Mutating a minibinder against a WxL domain protein

The target was the WxL domain-containing protein of Lacticaseibacillus nasuensis.

Target sequence: MKYIGLIAGLGLAVFAGMQAQTVKAADTDYDVNVTGGGINLTQTPPDITFPSISVSNLATASDLLTATSDPGKIRVEDFRGTGTGWTLSATVSALKAGEHELANSNIEFSGANDLQATLMSNPDSATVSETSPTYSPQALTAGQLTPIWTATASEPGMGVNQVSLTSINLSLIAQNNVFAGDYHGTITWTLDPTVAEPAGDSNG

Starting binder: NPPRLSEEDFPRFLRRFQEMLRRLLRRLHDGDATVSVSMSFGGRRITITLNPDGAPRTTVTQRMSLSVPDRESAEERRRRRRQ

The two are predicted to dock like this:
Amino acid sequence: MKYIGLIAGLGLAVFAGMQAQTVKAADTDYDVNVTGGGINLTQTPPDITFPSISVSNLATASDLLTATSDPGKIRVEDFRGTGTGWTLSATVSALKAGEHELANSNIEFSGANDLQATLMSNPDSATVSETSPTYSPQALTAGQLTPIWTATASEPGMGVNQVSLTSINLSLIAQNNVFAGDYHGTITWTLDPTVAEPAGDSNG
Amino acid sequence: NPPRLSEEDFPRFLRRFQEMLRRLLRRLHDGDATVSVSMSFGGRRITITLNPDGAPRTTVTQRMSLSVPDRESAEERRRRRRQ
């Protein structure tokens, strides 16, 4: 989808042009503010690199590998105005080198809620939601869609919700038949607007 | 050659891209079908899916890597000593 990538670049120019337009013209202010916001997953960690572990060491001992890459942040923005909550879930793939797959592993994204979420170009997102659900790290097993951050009607996470991650840890059990190689996998973050209420109705 | 976004700008761009893409998908959406559009940006793959029930879902996929060499490196040995 290279054409969509180019549209994203043009989208930045369009957004800048819209912001450069004098929104304070009376007509324009009302048009910009009429639309309710959406719910968006606006930050995930960057690509993850774990430190190496040799064949012999993995064959003889379990290990905990802390990623050497920037752990990053997770950010959910809910400007729907409904208070209906949301669910962020994660799925990790198995780590594979060609046809070879590492045995049982767990990945945990450790971190805590941010009390401030500053965007240099958008001060409206600097204040975190007073109703942000608490982030509690979950161990992720390959292939399992795991809810990791859930906002309910009682803690709906309206507005900006952000976690700063402190570490990303891969737990590997000792395994005898491991092949040397460069292993790759993915993590997929899924934001689900779980219970959507109709607009203008508390049951969204 | 679009300019490279900094990590500070990424949430704002991703939000605006997701909103723009949702508007596009809504215009193309057939109520009886699932529609999915994907894009790569900033090293991330962003997918927006409109399901037949009408609730949109957003997914972001990123990569993980681990090297398993046949010989222990000096760095691996230092790390294991500190554990």
């Amino acid at each position: 989808m290279k054409y969509i990538g180019l549209i994203a670049g043009l989208g930045l120019a369009v957004f800048a042009g819209m912001q450069a337009q004098t929104v304070k013209a009376a007509d324009t202010d009302y048009d910009v503010n009429v639309t309710g916001g959406g719910i968006n997953l606006t930050q995930t960690p960057p690509d993850i690199t774990f430190p190496s572990i040799s064949v012999s060491n993995l064959a003889t001992a379990s290990d905990l590998l802390t990623a050497t890459s920037d752990p990053g942040k997770i950010r959910v923005e809910d400007f729907r105005g409904t208070g209906t909550g949301w669910t962020l879930s994660a799925t990790v793939s198995a780590l594979k080198a060609g046809e070879h797959e590492l045995a049982n592993s767990n990945i945990e994204f450790s971190g805590a809620n941010d009390l401030q979420a500053t965007l240099m170009s958008n001060p409206d997102s600097a204040t975190v939601s007073e109703t942000s659900p608490t982030y509690s790290p979950q161990a992720l097993t390959a292939g399992q869609l795991t809810p990791i951050w859930t906002a309910t009607a009682s803690e709906p996470g309206m507005g900006v919700n952000q976690v700063s991650l402190t570490s990303i840890n891969l737990s590997l059990i000792a395994q005898n038949n491991v092949f040397a190689g460069d292993y790759h996998g993915t993590i997929t973050w899924t934001l689900d607007p779980t219970v959507a209420e109709p607009a203008g109705d508390s049951n969204g | 050659n679009p300019p490279r976004l900094s990590e500070e700008d990424f949430p704002r761009f991703l939000r605006r891209f997701q909103e723009m893409l949702r508007r596009l998908l809504r215009r193309l959406h057939d109520g009886d079908a699932t529609v999915s559009v994907s894009m790569s940006f900033g090293g991330r793959r962003i997918t927006i899916t409109l399901n037949p029930d009408g609730a949109p879902r957003t997914t972001v996929t990123q990569r993980m890597s681990l090297s398993v060499p046949d010989r222990e490196s000096a760095e691996e040995r230092r790390r294991r000593r500190r554990q």

All structures, and all judgments of whether binding rose, fell or held steady, came from computation rather than measurement.

The first mutant of the starting binder was F13L+E19F, both in helix 1. F13 had no stable contact with the target, while E19 hydrogen-bonded to the target's N40. The pair was predicted to be neutral, so the starting binder remained the working design. Neither new residue engaged the target, which suggested that the bond from E19 was dispensable.

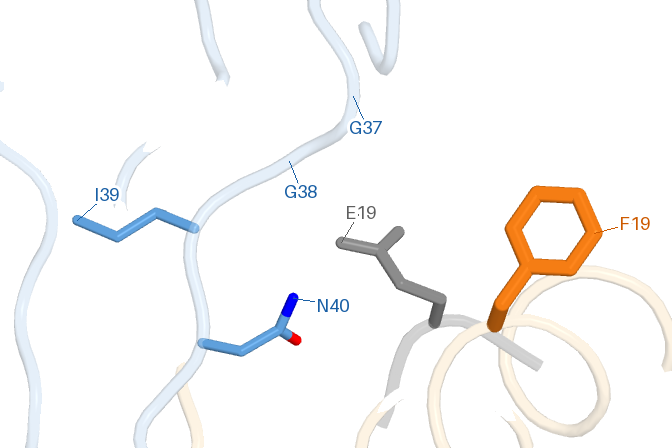
E19F near the target's G37, G38, I39 and N40, with the old side chain gray, the new one orange and target residues blue. These views use one predicted model apiece and draw its polar contacts as dashes; the description keeps to bonds found in a majority of the models.

In P2L+T61Y, P2 was a loop residue with no lasting target contact, and T61, in strand 3, lay against the target's T186 and hydrogen-bonded to its T188. The calculation disfavored this mutant. L2 made no contact, Y61 only grazed the target, and the binder shifted. Tyrosine probably held its hydroxyl too far out to replace threonine's short bond.

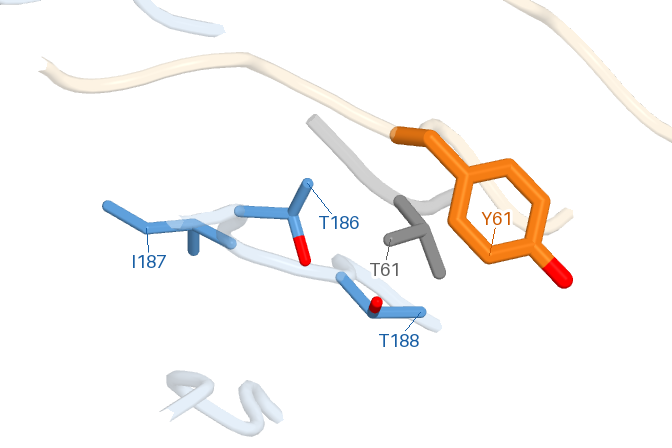
T61Y beside the target's T186, I187 and T188.

L14T+S38K+Q62D altered helix 1 and strands 1 and 3. L14 packed against the target's T42, and S38 had no partner. Q62 hydrogen-bonded to the target's W189 and to the backbone of its P45, P46 and I187. The modelled interface deteriorated. T14 and K38 held no contacts. D62 bonded to the target's T44, W189 and I187 but lost both prolines, and its negative charge, close to the target's D47, may have been repelled.

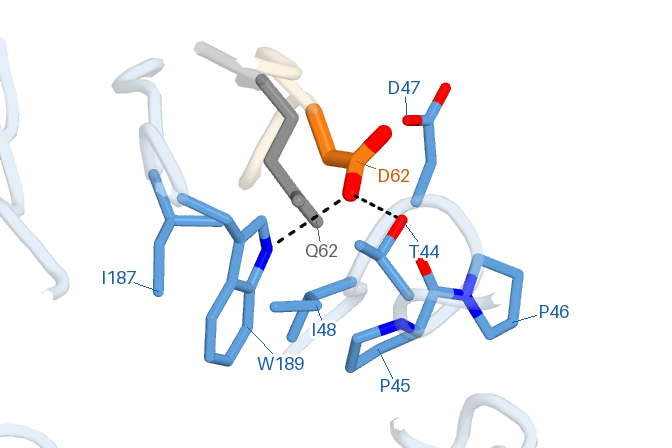
Q62D among the target's T44, P45, P46, D47, I187 and W189.

Q62R+E76D changed the same glutamine along with E76 of helix 2, which hydrogen-bonded to the target's S54 and N57. It was predicted to weaken binding. R62 rested on the target's P46 and kept only its backbone bond to I187. The shorter D76 lost the bond to the side chain of the target's S54 and sat near its like-charged D63. Both sites seemed sensitive to the reach of a polar side chain.

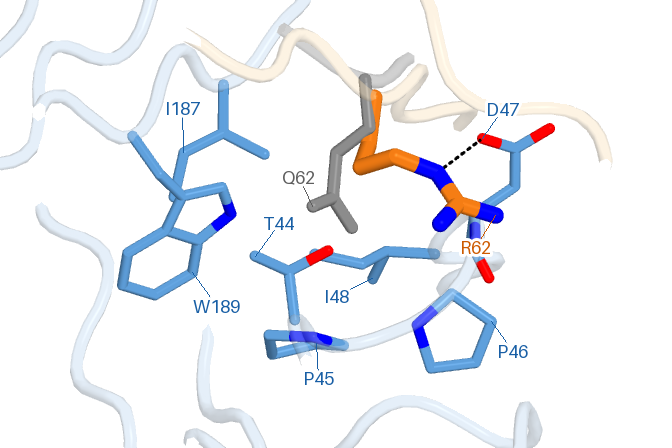
Q62R with the target's P45, P46, D47, I187 and W189.

L14Y+L66K+R80E replaced the leucine on the target's T42, a strand 3 leucine on its F50, and a helix 2 arginine that formed a salt bridge with its D63. These mutations were predicted to destabilize the complex severely. No reliable binding mode emerged, so any explanation rested on chemistry alone. Lysine brought charge to a hydrophobic contact, glutamate could turn attraction into repulsion, and tyrosine added bulk.

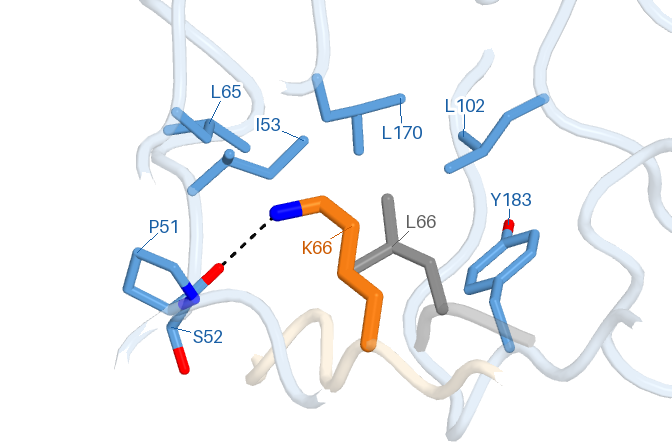
L66K near the target's I53, L65, L102, L170 and Y183.

In E8V+P11E+T59L, E8 of helix 1 brushed the target's L119 and M120, and P11 sat on its T42 and Q43. T59, in strand 3, touched the target's T188 and T190. The combination was predicted to be deleterious. L59 kept both partners, but V8 and E11 had none, and the binder's L14 and R15 also left the target's T42. Losing the proline's packing may have loosened the helix.

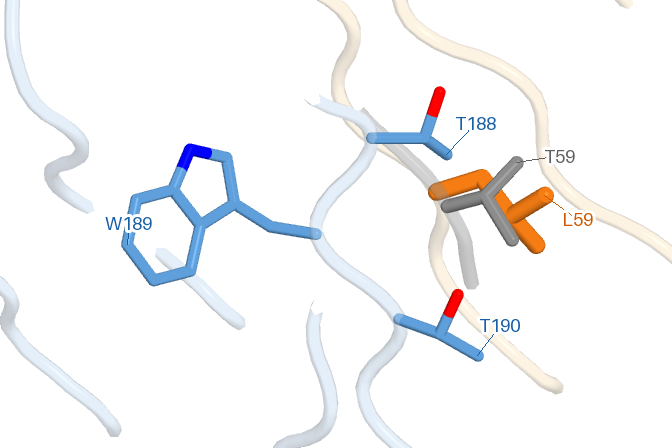
T59L over the target's T188, W189 and T190.

P11I+Q62F+P69Q changed that proline, the hydrogen-bonding Q62, and loop residue P69, which lay against the target's S52 and S54. It was strongly disfavored by the calculation. The binder could not be placed with confidence. A phenylalanine side chain cannot supply glutamine's hydrogen bonds, a plausible cause, although the two proline mutations could have contributed.

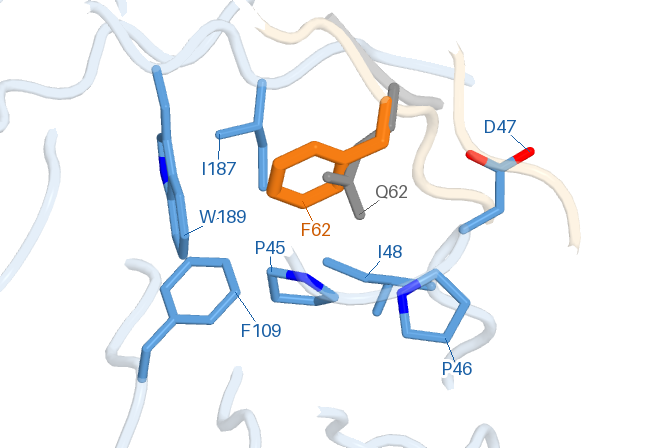
Q62F among the target's P45, P46, D47, F109, I187 and W189.

In V60R+R63L+P69Q, the P69 mutation accompanied two in strand 3. V60 packed against the target's L41 and T44, and R63 formed a salt bridge with its D47. The modelled interface deteriorated. R60 added bonds to the backbone of the target's L41 and T42, L63 gave up the salt bridge, and Q69 still touched the target's S52. Arginine may have crowded a site suited to valine, since helix 1 lost contacts nearby despite the extra bonds.

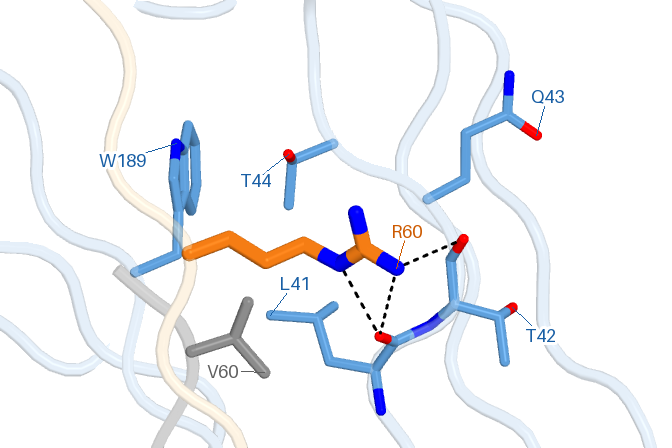
V60R beside the target's L41, T42, T44 and W189.

S38P+R44S+E76H combined a noncontacting position in strand 1 with two hydrogen-bonding ones. R44, in strand 2, bonded to the target's Q43 and T44, and E76 to its S54 and N57. Binding was predicted to weaken sharply, and no dependable arrangement of the complex was found. Proline may have disrupted the binder's own sheet, while serine was probably too short to replace arginine.

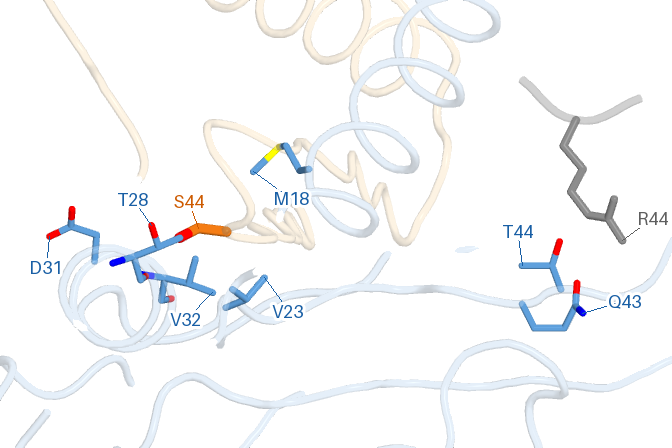
R44S, with the mutant laid onto the working design's pose, near the target's V32, Q43 and T44.

In R57H+S73Y, R57 of strand 3 lay across the target's T190 and formed a salt bridge with its D192, while loop residue S73 skimmed its S52. The pair was predicted to destabilize the complex. H57 scarcely reached the target, Y73 made no stable contact, and the binder's E72 and E76 lost bonds. Histidine, shorter and mostly uncharged, was likely a poor partner for the aspartate.

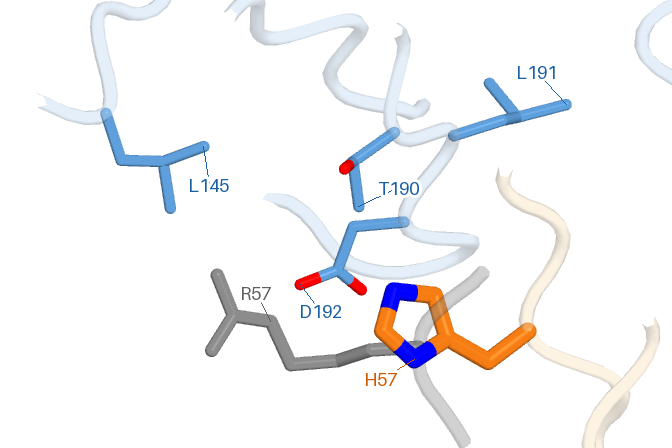
R57H near the target's T190, L191 and D192.

M39E+P69L+S73T changed a strand 1 methionine with no target partner and the two loop residues next to the target's S52. The calculation showed no clear preference. E39 and T73 made only glancing contacts. L69 still packed against the target's S52 and bonded through its backbone to the target's I53 and V55, so proline did not appear essential there.

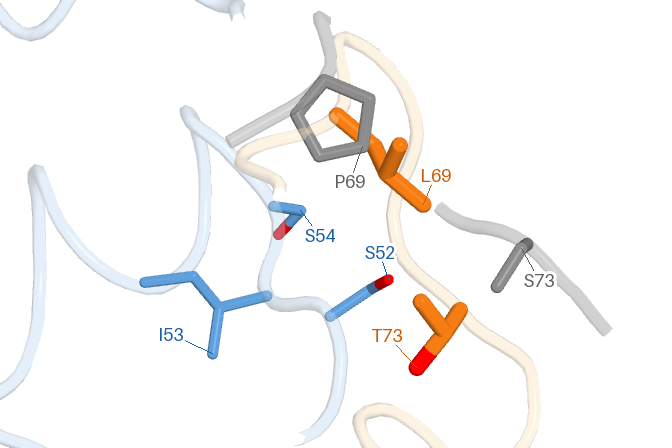
P69L and S73T beside the target's S52, I53 and S54.

E7S+F10M+E19Y lay entirely in helix 1. E7 lightly touched the target's Q43, F10 packed against it, and E19 bonded to the target's N40. The modelled interface was about as good as before. S7 lost contact, M10 just reached the target's T42, and Y19 settled on its V34. The helix apparently tolerated some exchange of contacts.

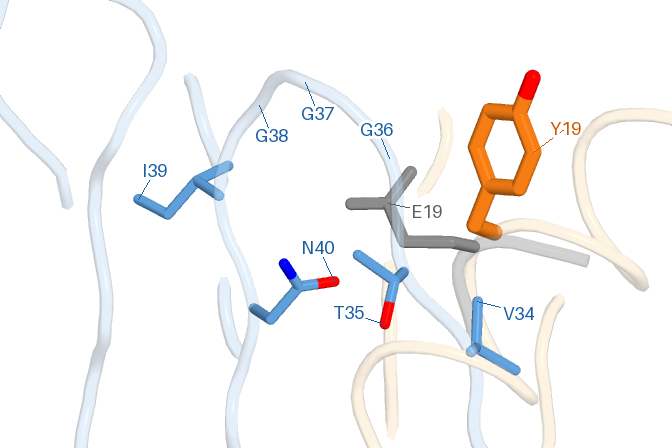
E19Y near the target's V34, G37, G38 and N40.

S38D+R44K+R63A altered the noncontacting serine, the arginine bonded to the target's Q43 and T44, and the arginine paired with its D47. It was predicted to be neutral. D38 made no contact, K44 still bonded to the target's T44, and A63 kept its backbone bonds without the salt bridge. The main chain at position 63 thus seemed more important than the charge. The binder's L14 and R15 also lost their contacts, so that loss alone was unlikely to explain the earlier setbacks.

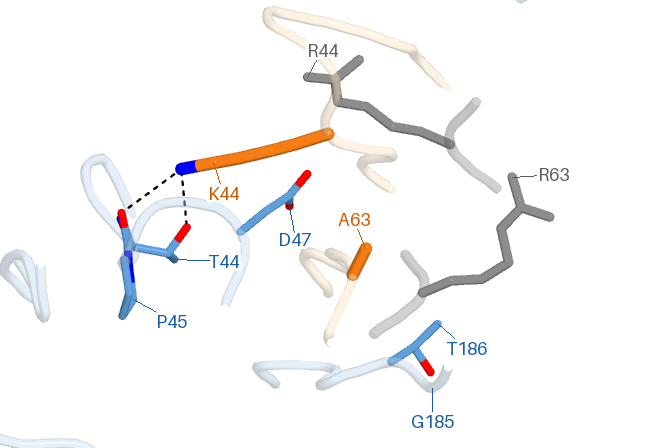
R63A and R44K, with the old binder laid onto the new pose, near the target's T44, P45 and D47.

L14V+R63P changed the leucine on the target's T42 and, again, the arginine paired with its D47. This mutant was predicted to stabilize the complex and became the working design. V14 kept its partner. P63 lost the salt bridge and, lacking an amide hydrogen, the backbone bond to the target's D47, yet still packed against that residue and bonded to the target's I48. The contacts did not clearly explain the gain. Proline may have stiffened the strand in a suitable shape, or valine may have seated the helix better.

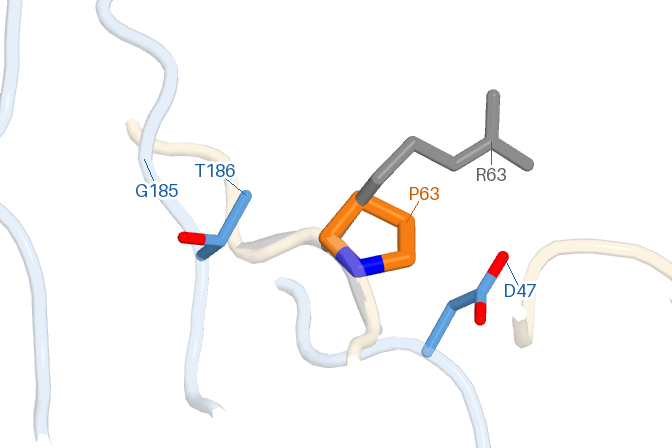
R63P beside the target's D47, G185 and T186.

F10I+A55I was made on this new background, where F10 packed against the target's T42 and Q43, and A55, in strand 3, against its P193. The mutations were predicted to be deleterious. I55 added the target's T194, but I10 moved to its Y30, and the binder's E7 and P11 lost contacts. Displacement of the start of helix 1 may have outweighed the added packing.

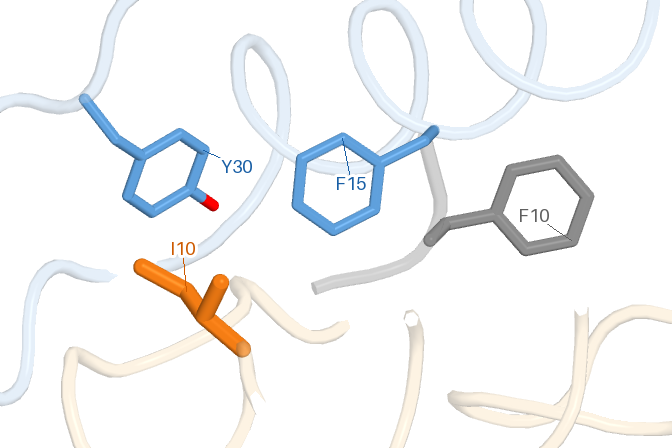
F10I, with the old binder laid onto the new pose, near the target's F15 and Y30.

P56Q+M64I+S65R lay wholly in strand 3. P56 hardly touched the target's P193, M64 packed among its I48, V92, I107 and I187, and S65 bonded through the backbone to its I48 and F50. The modelled interface improved, and this became the working design. Q56 formed new hydrogen bonds to the target's N40 and the backbone of its I39. I64 traded the target's V92 and I107 for F50 and L95, while R65 kept the same backbone bonds and L66 left the target's F50. The new polar bonds and a branched, strand-favoring residue in the hydrophobic site were both plausible contributors.

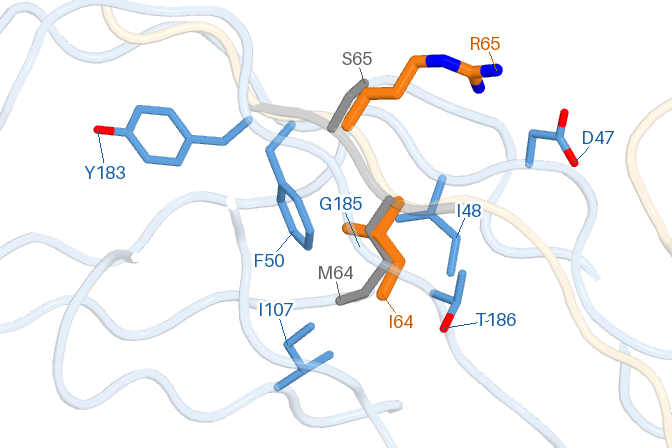
M64I and S65R among the target's I48, F50, I107, G185 and T186.

That mutant was the best design overall, carrying L14V+P56Q+R63P+M64I+S65R. It was predicted to bind far better than the starting binder, with a confidently modelled interface.

Final binder: NPPRLSEEDFPRFVRRFQEMLRRLLRRLHDGDATVSVSMSFGGRRITITLNPDGAQRTTVTQPIRLSVPDRESAEERRRRRRQ

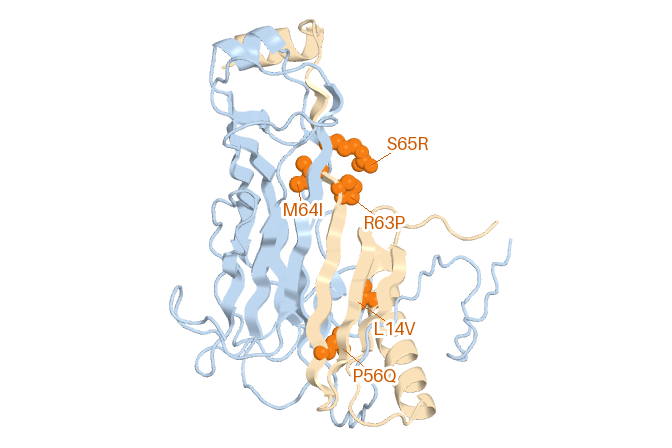
The whole final complex, with the target pale blue, the binder pale orange and side chains that differ from the start as orange spheres.

Because mutations always came in groups, preferences at single positions remained inferences. The predictions favored a binder whose strand 3 paired through its backbone with the target's G181 to L191 on one side and I48 to V55 on the other. Along that strand, the favored designs had hydrophobic residues at 60, 64, 66 and 68, threonine at 61, and neutral, hydrogen-bonding glutamines at 56 and 62. Arginine at 57 faced the target's D192, while position 63 needed no charge and accepted proline. Around the strand, they had a compact hydrophobic residue at 14 against the target's T42, a long basic residue at 44, and glutamate at 76 for the target's S54 and N57.

The predictions argued against replacing Q62 or P11, putting charge at 60 or 66, adding aromatic bulk at 14 or 61, and placing proline at 38. They also disfavored acidic residues at 62 or 80, close to the target's D47 and D63.